Designing a minibinder against a Pseudomonas DUF2591 domain-containing protein

The surface covered by this binder was a set of beta strands and their neighbouring loops on a DUF2591 domain-containing protein from Pseudomonas. The strands offered a tryptophan, a histidine, several alanines and backbone groups available for hydrogen bonding, with acidic and other polar side chains nearby. All structures and outcomes here were computed, so each gain or loss in binding is a prediction rather than a measurement.

Target sequence: MTDLIEVKTADLVGEQLNWSLAIAVSLNPFVSPAQYGVPARVFIQQEGMFPVRYKPAVDWLVCGPLIEKHNISLHCPQSVGDVWAAWITGGGSDIAQAGDSALQAACRTIVAVKVGLLVQVPKELQP

Starting minibinder, 70 residues: QLPLSEQRELIRETLRRDPELRRAVEEAVKNSQFSPDSPAGVAFIIAALERIARENGSEAARELLRQLAQ

Predicted structure:
Amino acid sequence: MTDLIEVKTADLVGEQLNWSLAIAVSLNPFVSPAQYGVPARVFIQQEGMFPVRYKPAVDWLVCGPLIEKHNISLHCPQSVGDVWAAWITGGGSDIAQAGDSALQAACRTIVAVKVGLLVQVPKELQP
Amino acid sequence: QLPLSEQRELIRETLRRDPELRRAVEEAVKNSQFSPDSPAGVAFIIAALERIARENGSEAARELLRQLAQ
Repeated sequence: MTDLIEVKTADLVGEQLNWSLAIAVSLNPFVSPAQYGVPARVFIQQEGMFPVRYKPAVDWLVCGPLIEKHNISLHCPQSVGDVWAAWITGGGSDIAQAGDSALQAACRTIVAVKVGLLVQVPKELQP
Repeated sequence: QLPLSEQRELIRETLRRDPELRRAVEEAVKNSQFSPDSPAGVAFIIAALERIARENGSEAARELLRQLAQ
């Protein structure tokens, strides 16, 4: 059993965000522990396949289909210090999310709508 | 398209003069983490106005959107 901590969806970064998105879309993720100079990382495994890295927060190939499926609207920064924003057309204002990147904002929004504004993440994924 | 400061002022003045539209916009953004003064907040208000104009048939929202697009 993995020890979990509670994190606000709006604060999810890096592997915490990758994990939370995997949970949100029902992929049954697992954590490869930190060792040999490699930090803890999120993986998924489909039946009969080797485990693969799951990093939708930085991988457009993985996240792009999710953006389309969940009807994510994106707004880019308009000036220095501005943020990316993401929301779902017609969705509640509470699930709209900010991010340092388009993918971070989009992933947080999908987690917000599918899981909520507070999420449980493995302690070993703390930055 | 209007600069951000002019967009904010136009939205503020229009909503001050139209309590029904103001109430609709406030409901649409009530739980938003975005400051209404921020670029993202203004963009989210505009997205809400587009939905209000389309789905509720609001002529007031449509007119504000037209002014913002100048």

The starting binder met the target with a loop and its third helix. In the loop, N31 lay against target D94 and made a backbone hydrogen bond to target S93, Q33 bonded to the backbone of target A96, and F34 covered target A85, A96, Q97 and A98. Along helix 3, P39 met target Q78 and D82, A43 met target H75, and F44 rested on target W87, S93 and A96. Further on, A47 touched target W87 and R51 reached target G90. Each variant below altered the binder and was compared with the parent, meaning the best design at that point.

1. The loop changes S32H and Q33M together scored below the parent. Binder S32 had only grazed target S93, while Q33 had hydrogen-bonded to the backbone of target A96. A methionine side chain cannot replace an amide in such a bond, which may have contributed. However, the variant could not be placed reliably on the target, and the two effects could not be separated. The starting design remained the parent.

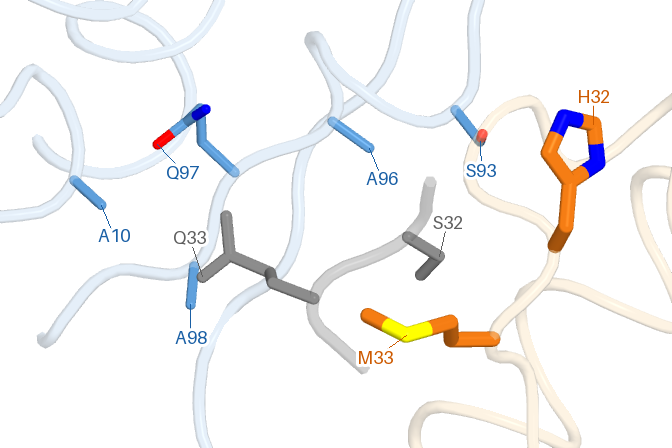
Q33M and S32H laid onto the parent's pose near target A10, S93, A96, Q97 and A98, with old side chains gray, new ones orange and target residues blue. In every panel, a dashed line is a polar contact in that particular model; the text follows the consensus of the predictions, so the two can differ.

2. A48V, in helix 3, had a large positive predicted effect. The alanine had made no lasting contact, whereas the valine reached target D94 and the binder shifted its pose. Binder N31 left target S93 and D94 for L117, binder A28 came against target D94, and the hydrogen bond to the backbone of target A96 passed from binder Q33 to S32. Valine's extra methyl groups probably filled a gap and favored a better seating of the whole interface. This variant became the parent.

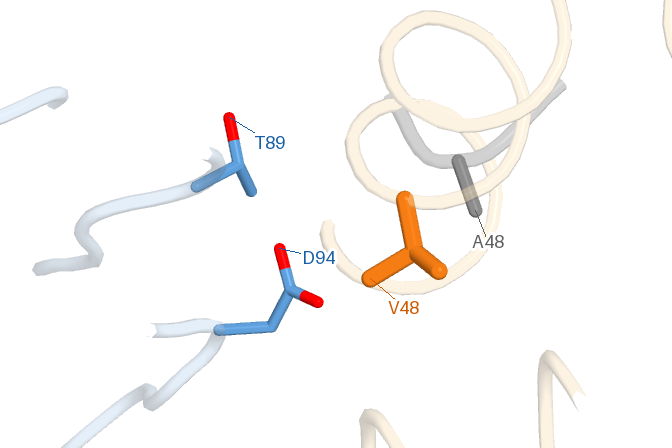
A48V beside target T89 and D94.

3. With Q33L in the loop and R51F in helix 3, the binder was far less likely to bind, by the model. In the parent, Q33 only brushed the target, but R51 lay along target T89 and G90 and formed a salt bridge with target D94. No dependable pose emerged for the variant. Phenylalanine has no charge to pair with an aspartate, so losing the bridge was a plausible cause, although the leucine may have shared the blame. Neither change was kept.

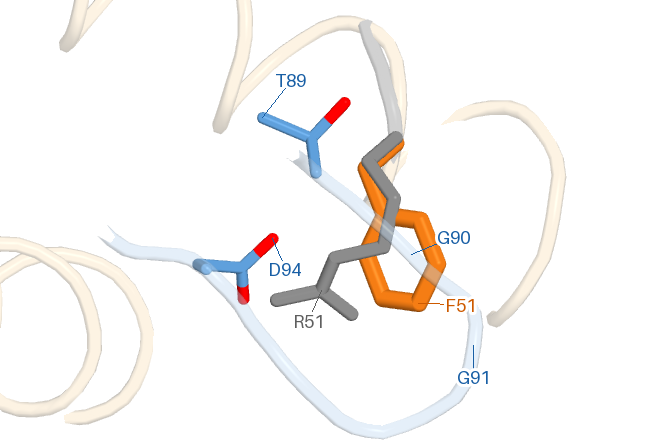
R51F laid onto the parent's pose, with target T89, G90, G91 and D94.

4. F44E, in helix 3, scored far below the parent and was dropped. The phenylalanine had spread across target W87, T89, D94, I95 and A96, and without it the binder's position became uncertain. Glutamate probably failed on two grounds: it removed a broad nonpolar surface, and it put a negative charge, which is costly to take out of water, near target D94.

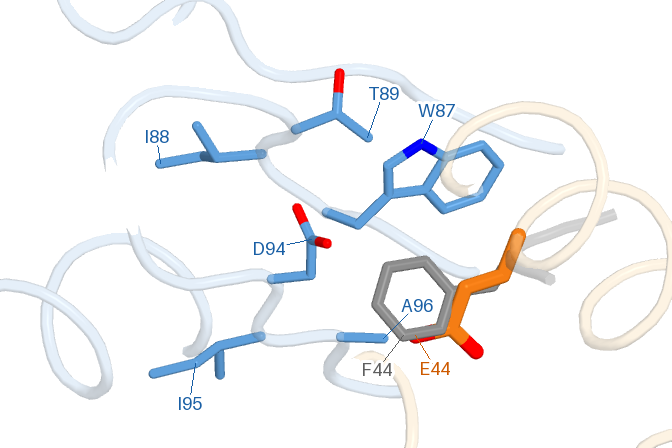
F44E among target W87, I88, T89, D94, I95 and A96.

5. The helix 3 pair P39D and V48E was far inferior by the score. Binder P39 had rested on target Q78, and V48 on target D94. The new complex was too uncertain for its contacts to be read. Both changes brought acids toward acidic parts of the target, around D82 and D94 respectively, so repulsion was a reasonable inference at either site. The parent stayed as it was.

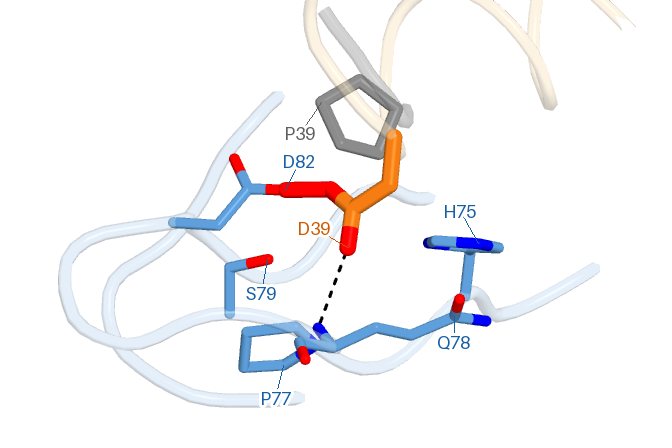
P39D near target H75, P77, Q78, S79 and D82.

6. The loop change Q33N scored above the parent. Where glutamine had only skimmed the surface, asparagine settled against target A10, Q97 and A98 and hydrogen-bonded to the backbone of A98. Binder N31 also gained a backbone hydrogen bond to target Q97, while binder A28 lost touch with target D94. Asparagine carries the same amide on a chain one methylene shorter, which apparently suited the distance to the strand. Q33N was carried forward with A48V.

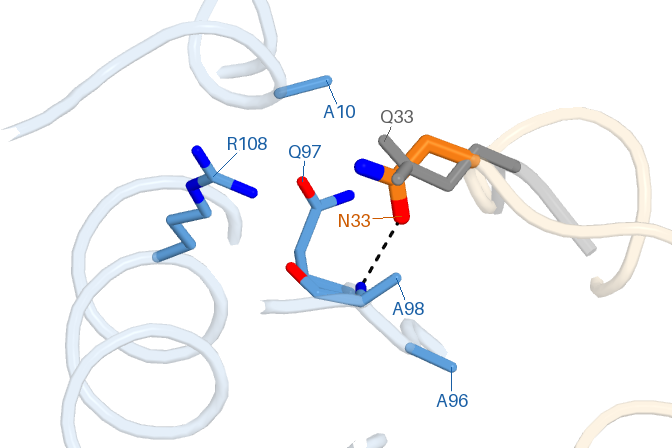
Q33N with target A10, A96, Q97, A98 and R108.

7. Combining S32N in the loop with F44L in helix 3 had a strongly negative predicted effect. The serine had bonded to the backbone of target A96, and the phenylalanine had covered target W87, D94, I95 and A96. The model found no convincing placement for the variant, which was set aside. Leucine is hydrophobic but smaller than phenylalanine and lacks its flat face, so it may have fitted this patch poorly. A contribution from S32N could not be excluded.

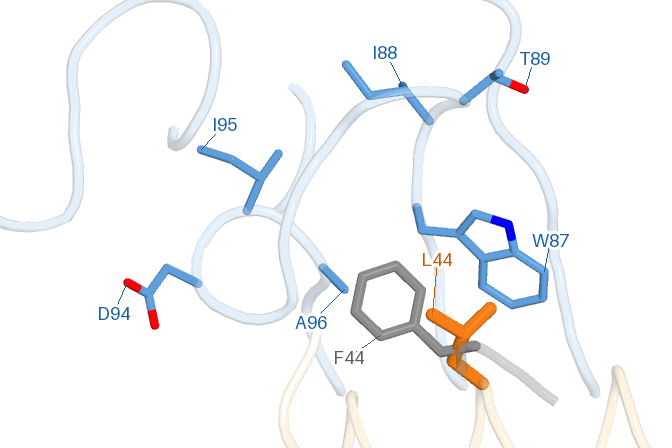
F44L among target W87, I88, T89, D94, I95 and A96.

8. P39F and A43L, both in helix 3, made the design much less likely to bind, by the model, and were discarded. Proline had met target Q78 and D82, and alanine had met target H75 and W87. With both enlarged, no trustworthy pose was obtained. Crowding was one possible reason, and the loss of proline's backbone rigidity was another, but the pair did not reveal which position was responsible.

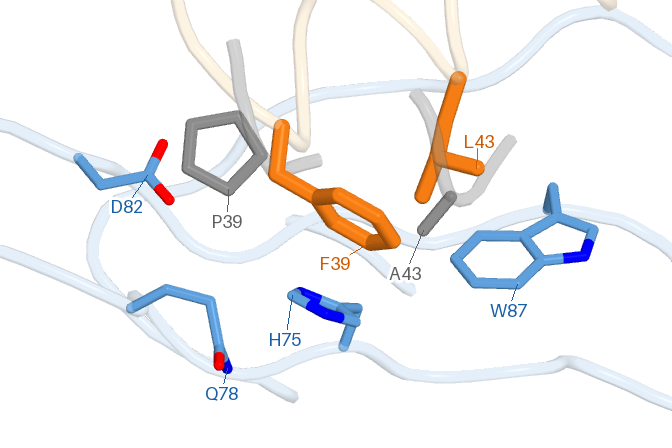
P39F and A43L with target H75, Q78, D82 and W87.

9. A variant carrying P39E in helix 3 and A69S in helix 4 was inferior by the score. The glutamate kept proline's contact with target Q78 and added a hydrogen bond to target S79, but placed its charge close to target D82. Binder position 69 had no stable contact before or after. Elsewhere, binder A28 regained target D94 and binder N31 lost target L117. Repulsion may have outweighed the new bond, though P39E was not tested alone. The parent was retained.

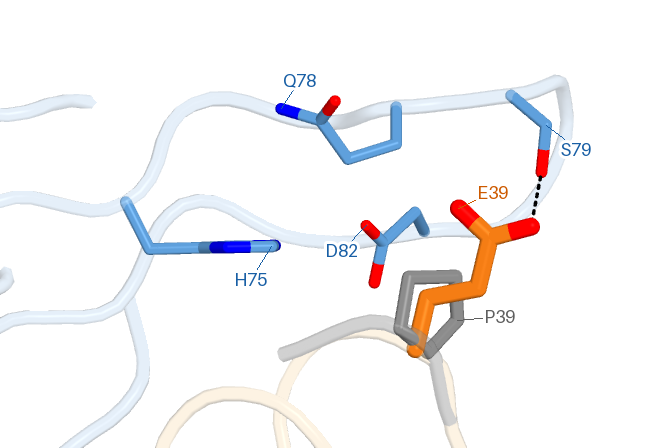
P39E near target H75, Q78, S79 and D82.

10. For Q67L, in helix 4, the predicted effect was negative. Neither side chain made a persistent contact with the target. Binder A28 picked up target D94 and binder N33 stopped resting on target Q97, but these distant differences gave no clear explanation. The glutamine was kept.

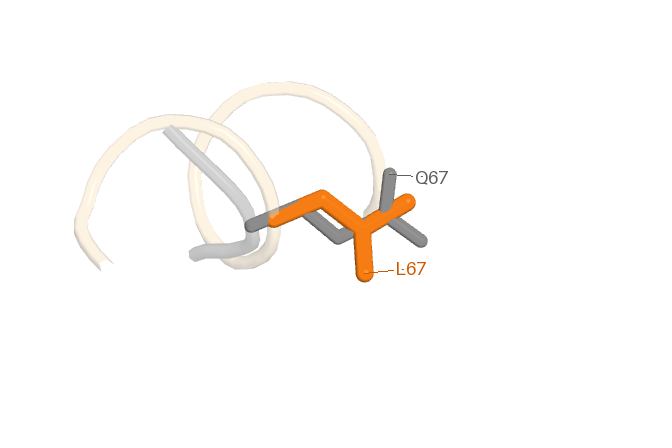
Q67L, with no target residue close enough to be drawn.

11. E55Q, in helix 3, scored below the parent. Glutamate had lightly touched target G90 and G91, glutamine just reached G90, and binder A28 again met target D94. Removing a negative charge might seem helpful against a site with acidic residues, yet the contacts did not account for the result. The change was not adopted.

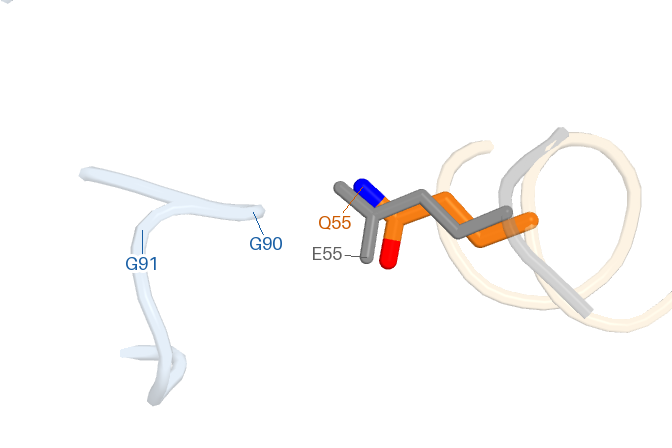
E55Q beside target G90 and G91.

12. S32M in the loop and A43H in helix 3 gave a variant that was superior by the score. Histidine preserved alanine's contacts with target H75 and W87 and added a hydrogen bond to H75. Methionine gave up serine's bond to the backbone of target A96 and only grazed that residue. Binder A28 gained contact with target D94, and binder A40 with target H75. A ring able both to pack and to hydrogen-bond was an attractive explanation, but neither change was isolated. Both joined A48V and Q33N in the new parent.

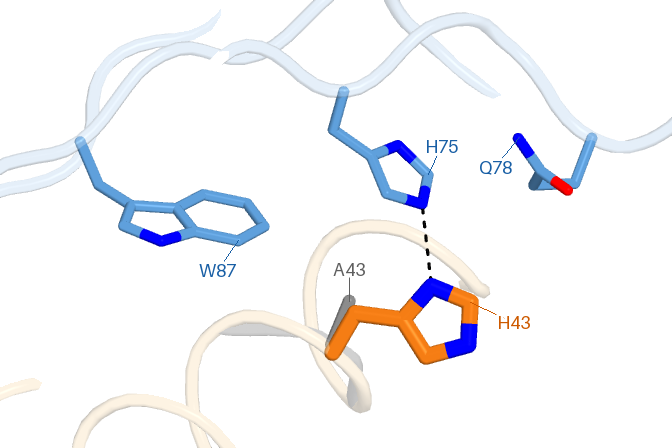
A43H with target H75, Q78 and W87.

13. The loop change N31E left the binder less likely to bind, by the model. Like asparagine, glutamate lay against target L117 and made a backbone hydrogen bond to target Q97, so the contacts offered no explanation. The added charge may have carried a cost of its own. Asparagine stayed.

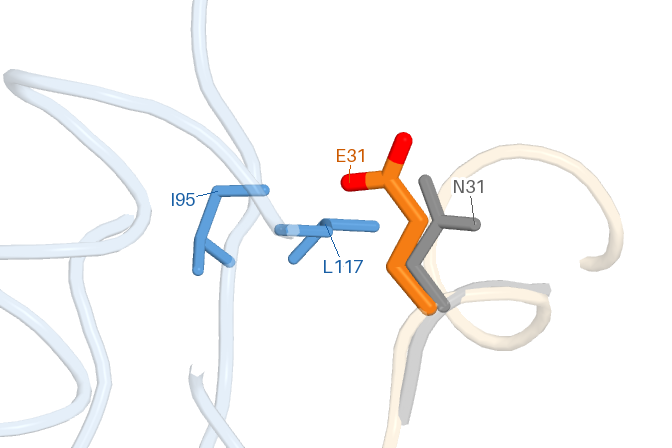
N31E beside target I95 and L117.

14. M32L in the loop together with F44A in helix 3 scored far below the parent and was rejected. Leucine, like methionine, scarcely reached target A96. Alanine held on to target W87 but lost the phenylalanine's contacts with target T89, D94, I95 and A96. Binder N31 also lost its backbone hydrogen bond to target Q97, while binder A40 gained one to target H75. The missing ring was the likelier cause, in keeping with the other variants at position 44, although this pair could not prove it.

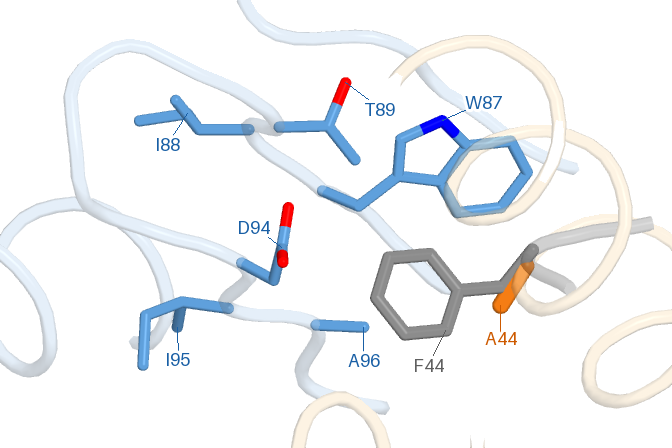
F44A among target W87, I88, T89, D94, I95 and A96.

15. F34L, in the loop, had a negative predicted effect. Phenylalanine had spanned target V83, A85, A96, Q97 and A98, of which leucine retained only A85 and A98. Binder M32 gained contact with target A96, and binder P39 lost target D82. The small side chains on this part of the target probably left room that a broad ring filled better than a branched chain. The parent kept F34.

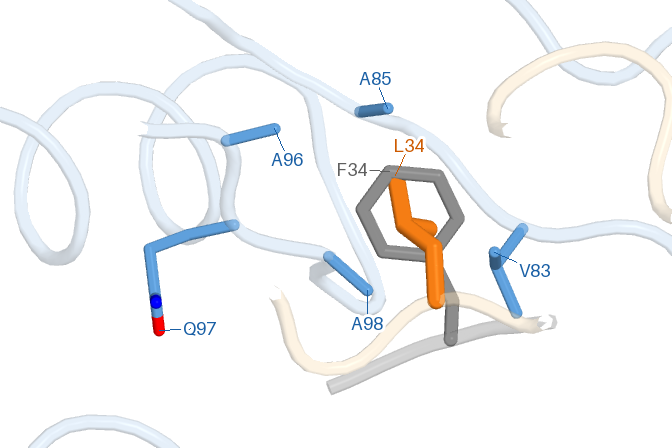
F34L with target V83, A85, A96, Q97 and A98.

16. By the score, A40I in helix 3 was far inferior to the parent. Isoleucine touched target H75 as alanine had, but its neighbours suffered: binder F34 lost target V83, binder P39 lost target D82, and binder H43 lost target W87. This pattern suggested that the larger residue acted as a wedge, holding the surrounding side chains off the surface. It was not carried forward.

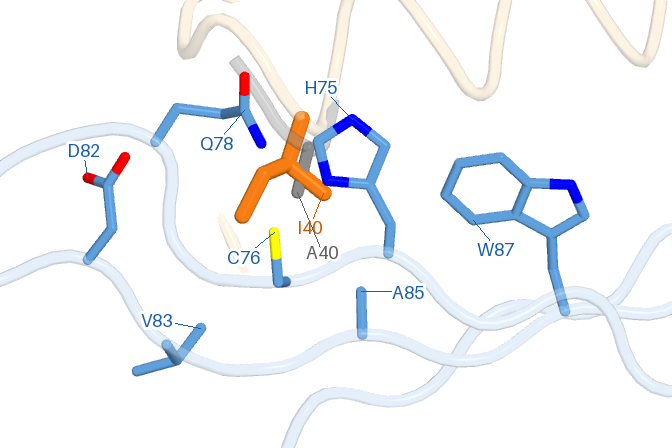
A40I among target H75, C76, Q78, D82, V83, A85 and W87.

17. A40L made binding much less likely, by the model. Leucine kept the contact with target H75 and added target A85, while binder M32 came against target A96. However, binder F34 lost target V83, and binder P39 lost both Q78 and D82 of the target. Since leucine and isoleucine branch differently, their shared bulk was the probable difficulty, and an extra local contact did not make up for it. The parent was unchanged.

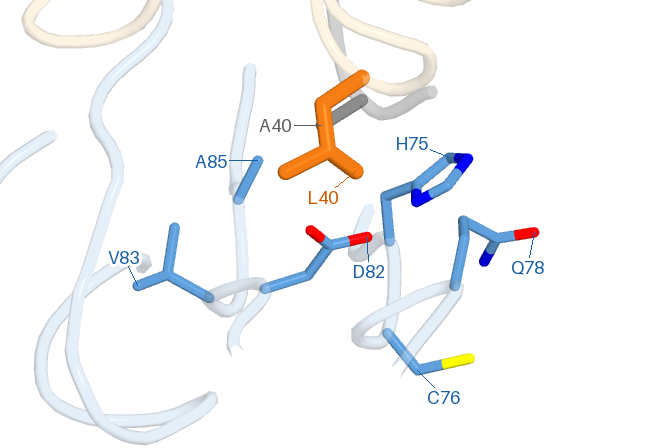
A40L among target H75, C76, Q78, D82, V83 and A85.

18. A40Y scored far below the parent. Alanine had fitted against target H75, whereas the tyrosine variant had no reliable bound arrangement. Taken with the isoleucine and leucine results, this pointed to a space too tight for a large side chain, whether aliphatic or aromatic. Alanine was retained.

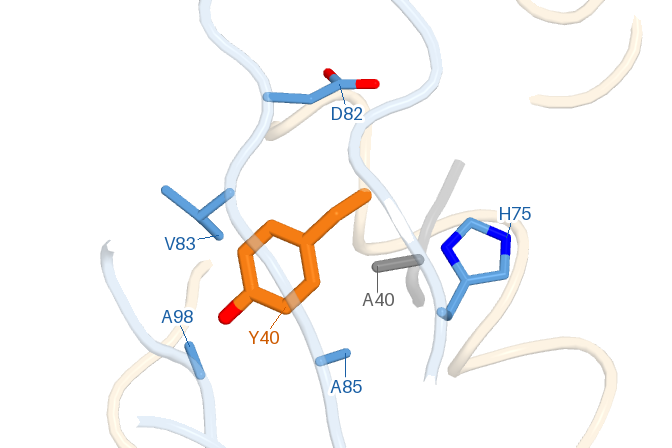
A40Y near target H75, D82, V83, A85 and A98.

The best design overall was variant 12, which carried S32M, Q33N, A43H and A48V. It scored far above the starting design, and its interface was predicted with confidence.

Final sequence: QLPLSEQRELIRETLRRDPELRRAVEEAVKNMNFSPDSPAGVHFIIAVLERIARENGSEAARELLRQLAQ

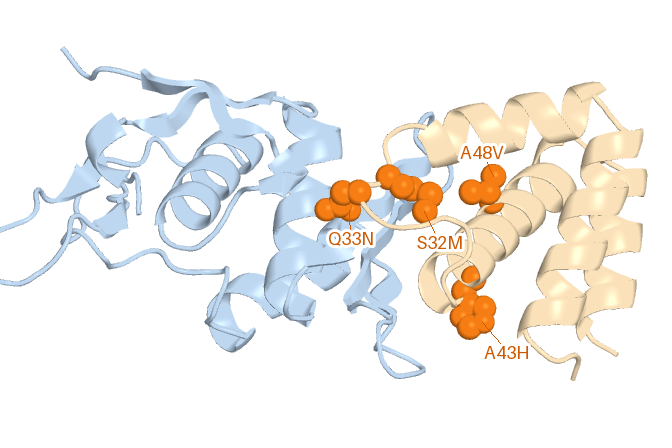
The whole final complex, with the target pale blue, the binder pale orange and the side chains that differ from the start shown as orange spheres.

Against this target, the predictions favored two aromatic anchors on the binder: F44 over the patch around target W87 and I95, and F34 over the alanine-rich surface around target A85 and A98. In the binder loop, they preferred the short amide of N33, which bonded to the target backbone, and neutral N31 over glutamate. Along helix 3, they favored proline at 39, a small residue at 40 and the modest nonpolar bulk of valine at 48, with A47 resting on target W87. Binder H43, bonded to target H75, and binder R51, paired with target D94, completed the polar contacts, although the evidence for these, as for P39 and M32, came only from paired changes.

The predictions disfavored replacing either phenylalanine with a smaller side chain, putting a bulky residue at binder position 40, and adding acids to the interface, particularly near target D82 and D94. Extra bulk raised predicted binding at position 48, where alanine had fallen short of the target, and sharply lowered it at position 40, where alanine already touched.